# Shaping a minibinder for a DUF1697 protein

The target, a DUF1697 domain-containing protein from Actinomycetota: MTTRIAFLRAVNVGKRRVTSDQLRAVCEDLGYADVGTYINSGNAHFETTGSRASIEQAMGEALEKELGFECTTFVRTLTELKKALSAKPFDVADGDTYFITFLKDPPTAAQKSALEGLSGDIDTLVVLGRDVHWRMHGTSMESALTKRHWEKILGPLSSTSRNTTMLTKLAARLG

The starting design, a 77-residue minibinder: VEEIFEDEGEEFTYVLADTFGGEKGDFDNIDEEFKKLKKEALEKVKEEFDFSEEELKEMEEIFDVAFQEFIIEIKFV

This is the structural model for those sequences.
């Protein structure tokens, strides 16, 4: 068994609501051990076996059944998360914002070039494996990038993003 | 203290979702509204808990992160 973190796409915005209790119950009903949640962007962690793809599929199906809307889920091991956080492909100054955008699959070479080509004065994107490292000068309010930019390259429902400050605290908590 | 951080962070996420409704395009004053909501949440925390200055800074960071993530999610919805 290994520690996994599941990141839910686009929850607790609009009518797409999920509680920590619902998320925990779904994970427990799937038979995952040592289930916890972390701050309410839709983050769960647990001990289990199986592939990333099988866990993502099982979680997505169970969440849709429980919540009544499609809830695409992205999974990493704790080791994968720590490796991503240690990569630091750019300098992050005070006042900058740094996100990791999780993908289901590593992008193609053409997709990687297109994603990194979205970089500009405010936004810097670097693709490492199946993760997009995203620095913004200022807060996320200053970013020029929208759903349309990302979906043109990756298609719908292909990613979710988390702030590395939160991810660092979560990784440290899990050990 | 960490349980309090998680509980208050979670509650703040719900406040953001309720206040802004998660709709794109109604954000001319969202930064100003966020600052007001954050101030109210920090005052609540000060009144209910005996936090140090370091703990208050950490709580404020949690609220700031919640907002930054909320903004990204809205842009993707």
């Amino acid at each position: 068994m290994t520690t996994r973190i599941a990141f839910l796409r686009a929850v607790n915005v609009g009518k797409r609501r999920v509680t920590s209790d619902q998320l925990r119950a779904v994970c427990e009903d799937l038979g995952y051990a040592d289930v916890g949640t972390y701050i309410n962007s839709g983050n769960a962690h647990f001990e289990t076996t199986g592939s990333r793809a099988s866990i993502e599929q099982a979680m997505g199906e169970a969440l849709e059944k429980e919540l009544g809307f499609e809830c695409t889920t992205f999974v990493r091991t704790l080791t994968e998360l720590k490796k991503a956080l240690s990569a630091k492909p750019f300098d992050v100054a005070d006042g900058d914002t740094y996100f990791i955008t999780f993908l289901k699959d590593p992008p193609t070479a053409a997709q990687k070039s297109a994603l990194e080509g979205l970089s500009g004065d405010i936004d810097t994107l670097v693709v490492l494996g199946r993760d997009v490292h995203w620095r913004m000068h200022g807060t996320s309010m200053e970013s020029a990038l929208t759903k349309r930019h990302w979906e043109k390259i990756l298609g719908p429902l292909s990613s979710t993003s988390r702030n590395t400050t939160m991810l660092t605290k979560l990784a440290a908590r899990l050990g | 203290v960490e349980e309090i951080f998680e509980d208050e962070g979670e509650e703040f996420t719900y406040v953001l979702a309720d206040t802004f409704g998660g709709e794109k395009g109604d954000f001319d004053n969202i930064d100003e509204e966020f600052k007001k909501l954050k101030k109210e949440a920090l005052e609540k925390v000060k009144e209910e808990f005996d936090f140090s200055e370091e703990e208050l800074k950490e709580m404020e960071e949690i609220f700031d992160v919640a907002f930054q993530e909320f903004i990204i999610e809205i842009k993707f919805v």

The binder's first helix lies along target Y38, N40 and R17, and its second touches target M141. Its third runs past target K169, T165 and N163 to an aromatic patch formed by target F99, W134 and W150.

All structures and outcomes here are computed, so each verdict reflects a predicted interface rather than an experiment. Each mutant is made from, and compared with, the working design, meaning the best one so far.

## The first and third helices

Q: What happens with E6N in the first helix and V77Q at the C-terminus?

A: The pair is predicted to boost binding, and both swaps are kept. Binder E6 forms a salt bridge with target R173, whereas N6 hydrogen-bonds to the backbone of target T37 and I39, still resting against Y38. Binder E3 takes over the bridge, which may make the acid at position 6 dispensable. Binder Q77 loses valine's contact with target V13 in this model. Neither swap can be credited alone.

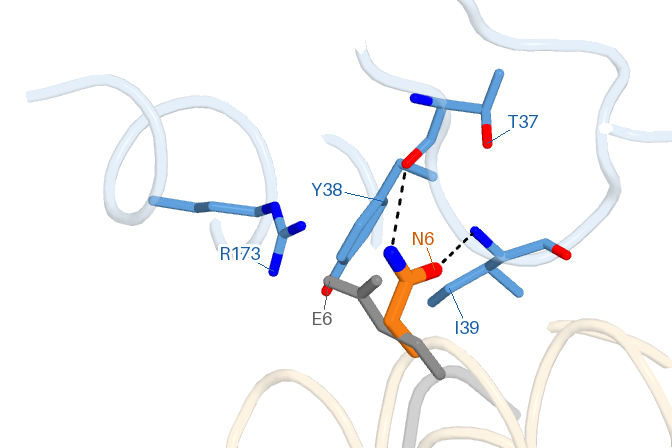
E6N beside target T37, Y38, I39 and R173, with the old side chain gray, the new one orange and the target's residues blue. Throughout, dashed lines are the polar contacts of just the one model drawn; the text follows the consensus of the predictions, so the two can differ.

Q: How does Q68S, in the third helix, fare?

A: It is predicted to be beneficial and joins the working design. Like glutamine, serine touches target F99, hydrogen-bonds to target N163 and makes a backbone hydrogen bond to target S140. These unchanged contacts do not explain the gain, though a shorter polar side chain may fit with less strain.

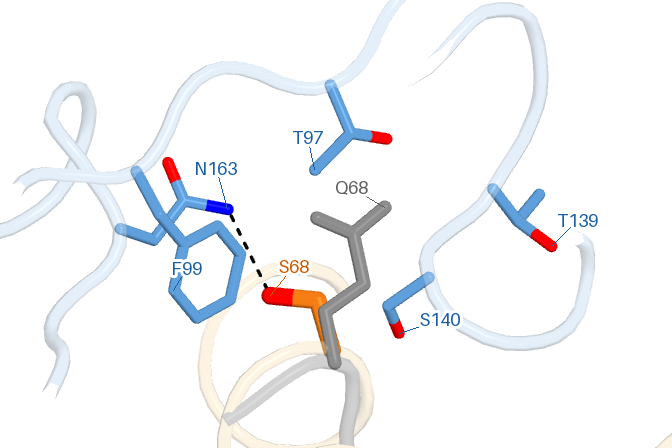
Q68S with target F99, S140 and N163.

Q: What does I62Y do, earlier in the same helix?

A: By the model, this mutant is far less likely to bind, and it is dropped. Tyrosine keeps isoleucine's contacts with target I39 and K169 and adds a hydrogen bond to target Y38. The ring may be too bulky here, at a cost the extra bond cannot repay.

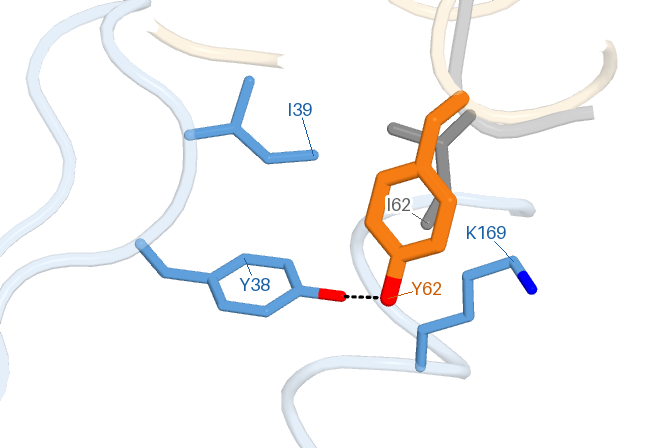
I62Y with target Y38, I39 and K169.

Q: What about F5H and E10L in the first helix, with G21S in the following loop and Q77V?

A: The set is predicted to be very harmful and is discarded. In the working design, binder E10 hydrogen-bonds to target S20, which a leucine side chain cannot do. Binder F5 and G21 only graze target I39 and G14, and binder Q77 touches target V13. The model cannot place the mutant reliably, so its contacts are unknown and the cause stays uncertain.

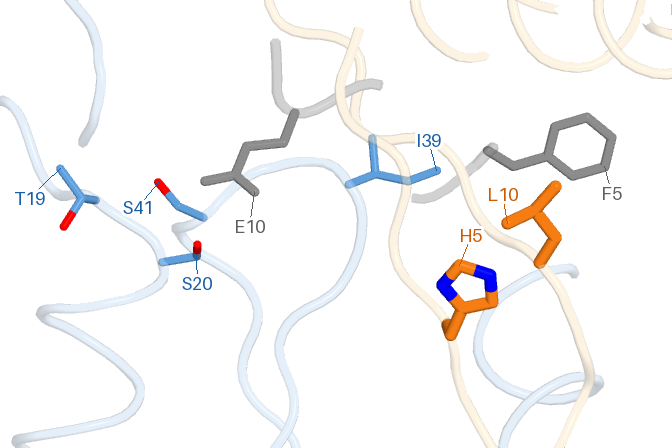
E10L and F5H overlaid on the earlier design's pose, near target S20, I39 and S41.

## The aromatic patch and its rim

Q: What follows from D18M in the first helix, plus I72M, F76K and Q77E near the C-terminus?

A: Together they are predicted to diminish binding sharply, so none is kept. Binder F76 nestles among target W134, T146, K147 and W150, while lysine finds no lasting partner. Binder M18 loses the salt bridge to target R17, binder E77 leaves target V13, and binder M72 keeps its neighbours except target M136. The vacated aromatic patch and the broken bridge are both plausible causes.

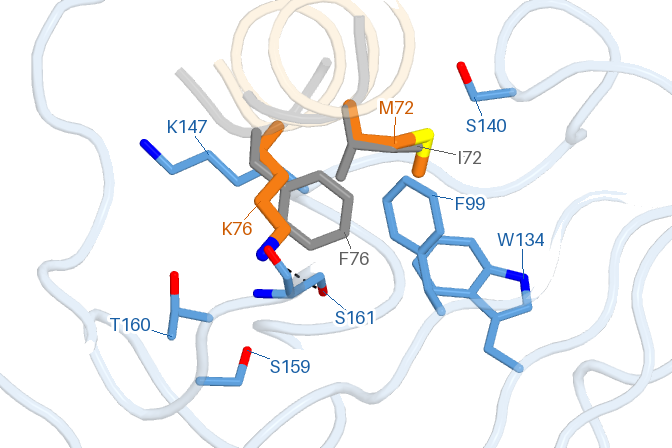
I72M and F76K with target F99, W134, S140 and K147.

Q: How do I71V and F76M, both late in the third helix, compare?

A: The model makes this mutant more likely to bind, and it becomes the working design. Binder V71 still meets target S140 and M141. Binder M76 loses target K147 but retains W134, T146 and W150, suggesting that a flexible hydrophobic chain can stand in for the ring. Nearby, binder K75 gains contact with target M141, and binder E73 loses its bonds to target A10 and R162. The two swaps' effects cannot be separated.

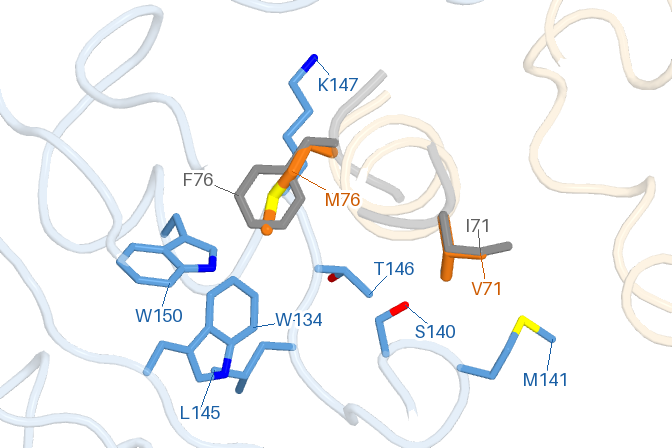
F76M and I71V with target W134, S140, M141, T146 and W150.

Q: What does S68Y do in that helix?

A: This swap is predicted to be deleterious, so serine stays. Tyrosine keeps the backbone hydrogen bond to target S140 but lies against target T139 and M141, giving up target F99 and the bond to N163. The ring probably cannot fit where serine sits.

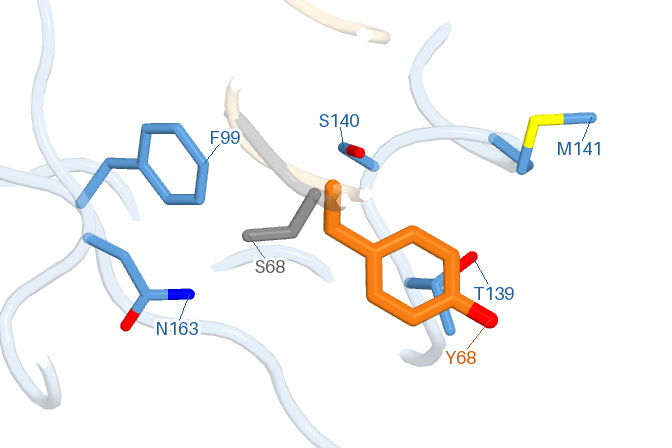
S68Y with target F99, T139, S140, M141 and N163.

## Across the helical face

Q: What comes of E2L and Y14F in the first helix, V65P in the third, and Q77E?

A: The combination is predicted to be strongly deleterious and is set aside. Beforehand, binder Y14 hydrogen-bonds to target N40, and binder V65 sits against target N163, T165 and M166. Binder E2 skims target R173, and binder Q77 meets target V13. No dependable arrangement emerges for the mutant. Proline may disrupt the helix, but the other swaps could share the blame.

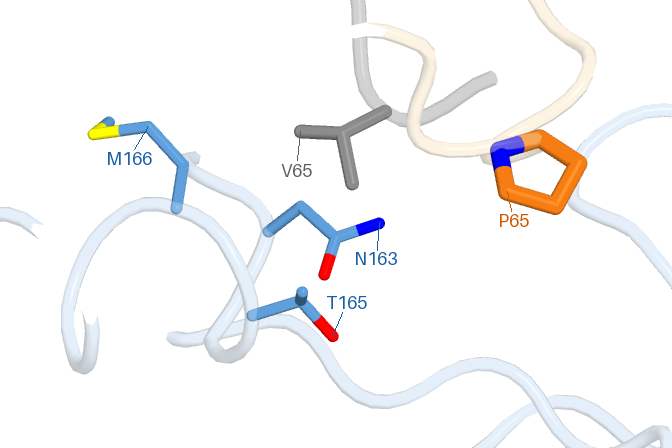
V65P overlaid on the earlier design's pose, beside target N163, T165 and M166.

Q: And E2D and N6R in the first helix, with S68V and F70W in the third?

A: Binding becomes much less likely, by the model, and the working design stands. The swaps replace binder N6 and S68, which hydrogen-bond to target T37 and I39 and to target N163, respectively. Binder E2 and F70 have only marginal contacts to lose. The mutant's placement is too uncertain to read, although an arginine near target R173 could be repelled.

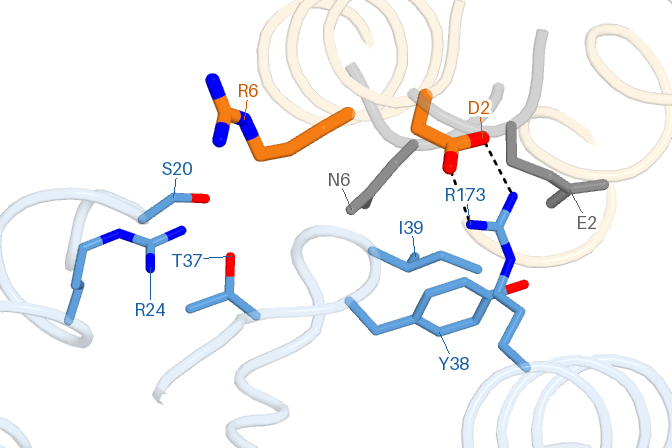
N6R and E2D with target T37, Y38, I39 and R173.

Q: What is the effect of I62A in the third helix?

A: It is predicted to diminish binding greatly, and isoleucine is retained. Alanine no longer reaches target I39 or K169, and binder E58 loses its salt bridge to that lysine. Since tyrosine also fares badly, the position seems to need a medium-sized hydrophobic side chain.

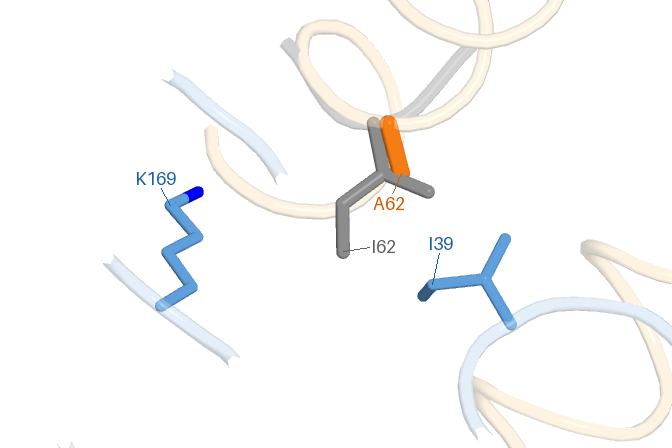
I62A with target I39 and K169.

Q: How do Y14N, G21I, F27L and E73D, spread over all three helices and a loop, turn out?

A: They are predicted to be helpful, and all are carried forward. Binder N14 gives up tyrosine's hydrogen bond to target N40 and just brushes target R17. Binder I21 loses glycine's backbone hydrogen bond with target G14. Binder L27 and D73 keep their predecessors' contacts with target M141 and V13, respectively. These contacts do not account for the gain.

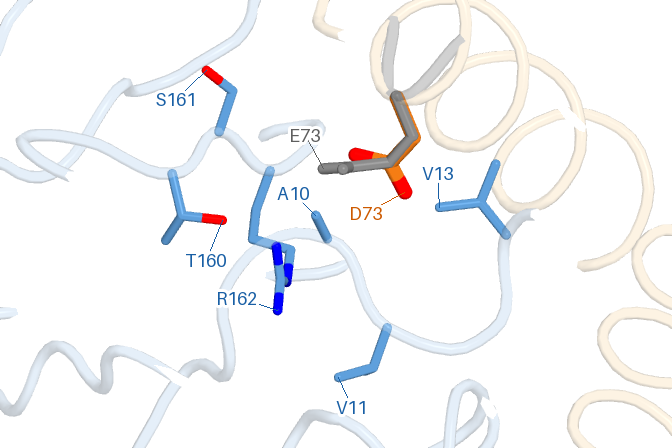
E73D with target A10, V13, T160 and R162.

## Around target I39, M141 and the K169 helix

Q: What happens with K24D in the second helix and V65I in the third?

A: This mutant is far less likely to bind in the model and is not kept. Binder D24 loses a faint contact with target T146. Binder I65 keeps valine's partners and also reaches target K169, which binder I62 stops touching. Crowding is possible, but so is an effect of the charge reversal.

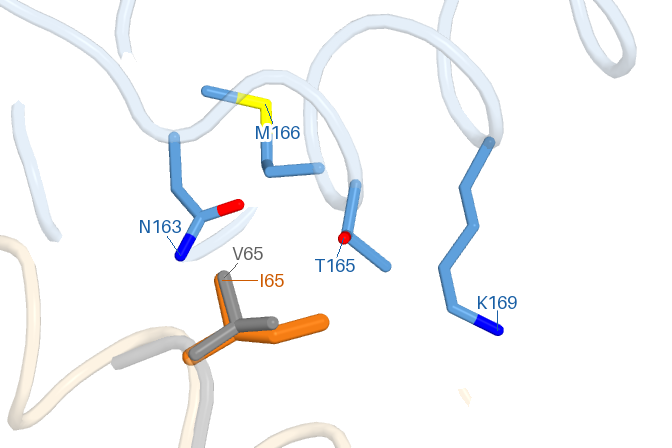
V65I with target N163, T165, M166 and K169.

Q: What do E3R and G9D do in the first helix?

A: The prediction is that they are very harmful, so both are dropped. Binder R3 loses the salt bridge to target R173, as expected of like charges, though binder E2 picks one up. Where glycine hardly reaches target I39, binder D9 rests against it and hydrogen-bonds to the backbone of target N40. These additions apparently cannot offset the reversed charge, or the aspartate brings its own cost.

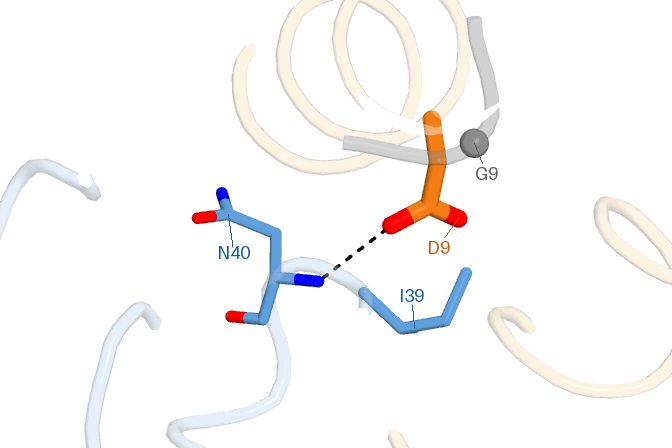
G9D with target I39 and N40.

Q: How does N6I, in the same helix, fare?

A: It is predicted to be neutral, and asparagine remains. Isoleucine forfeits the hydrogen bonds to the backbone of target T37 and I39 but lies against target Y38 and R173, while binder E2 gains a salt bridge to that arginine. The new contacts may balance the lost bonds.

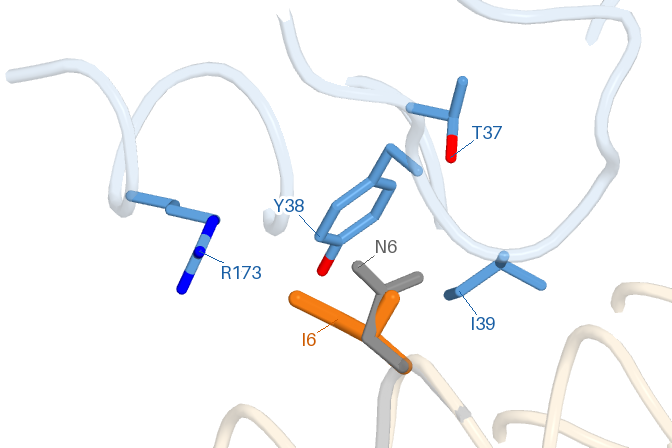
N6I with target T37, Y38, I39 and R173.

Q: What about G22V in the first loop, with V65L in the third helix?

A: The pair is predicted to diminish binding and is left behind. Binder V22 meets target V13 more fully than glycine does, and binder L65 adds target K169 to valine's contacts. However, binder E58 loses its bridge to that lysine, and binder L27 leaves target M141. Extra bulk at position 65 is again a suspect, though it is never tested alone.

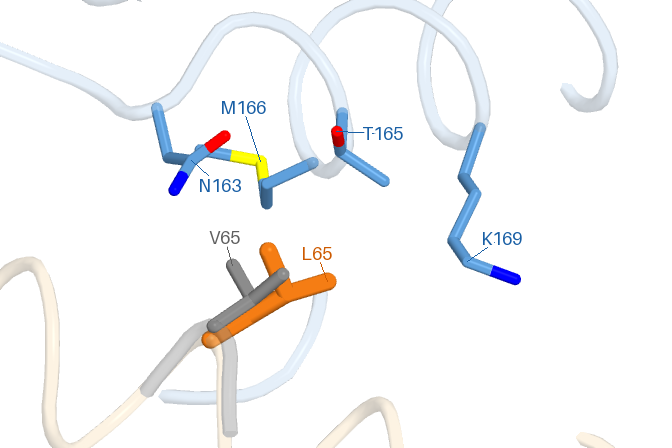
V65L with target N163, T165, M166 and K169.

Q: What results from E3F in the first helix and I30L in the second?

A: They are predicted to be highly deleterious, and neither is adopted. Binder F3 cannot form glutamate's salt bridge with target R173, and binder L30 loses isoleucine's contact with target M141. Binder I62 also slips away from target I39. Either swap could be responsible.

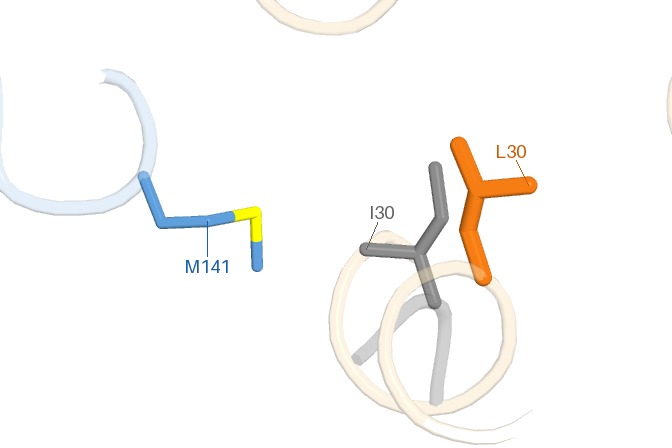
I30L with target M141.

## The whole interface

The best design overall carries E6N, Y14N, G21I, F27L, Q68S, I71V, E73D, F76M and V77Q. By the model, it is far more likely to bind than the starting design, and its interface is predicted with confidence.

Its sequence: VEEIFNDEGEEFTNVLADTFIGEKGDLDNIDEEFKKLKKEALEKVKEEFDFSEEELKEMEEIFDVAFSEFVIDIKMQ

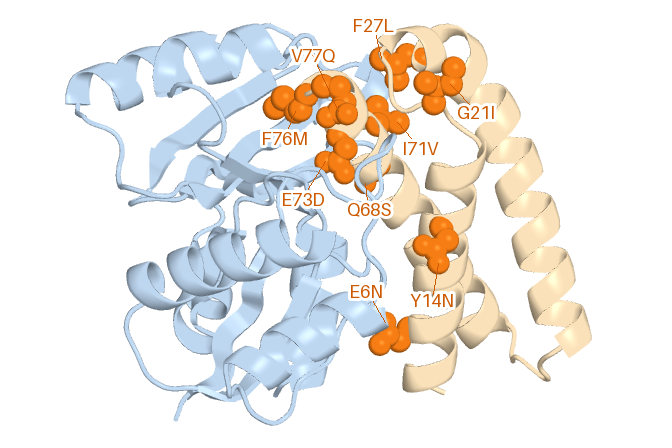
The final complex, with the target pale blue, the binder pale orange and side chains that differ from the start as orange spheres.

The predictions favor a third helix with closely sized side chains. Single swaps give the clearest evidence: a medium hydrophobic residue at binder position 62, against target I39 and K169, and a small polar one at binder position 68, beside target F99 and N163. Binder position 6 accepts asparagine or isoleucine about equally.

Combined swaps suggest, less firmly, a compact valine at binder position 65 and hydrophobic residues at 72 and 76 for the aromatic patch. The favored design also surrounds target M141 with binder L27, I30 and V71. It pairs binder E3 with target R173, binder D18 with target R17, and binder E58 and E61 with target K169.

On the binder, the predictions disfavor tyrosine or alanine at 62 and tyrosine at 68. More tentatively, they argue against proline or larger side chains at 65, lysine at 76, and removing the acids at 3, 10 and 18.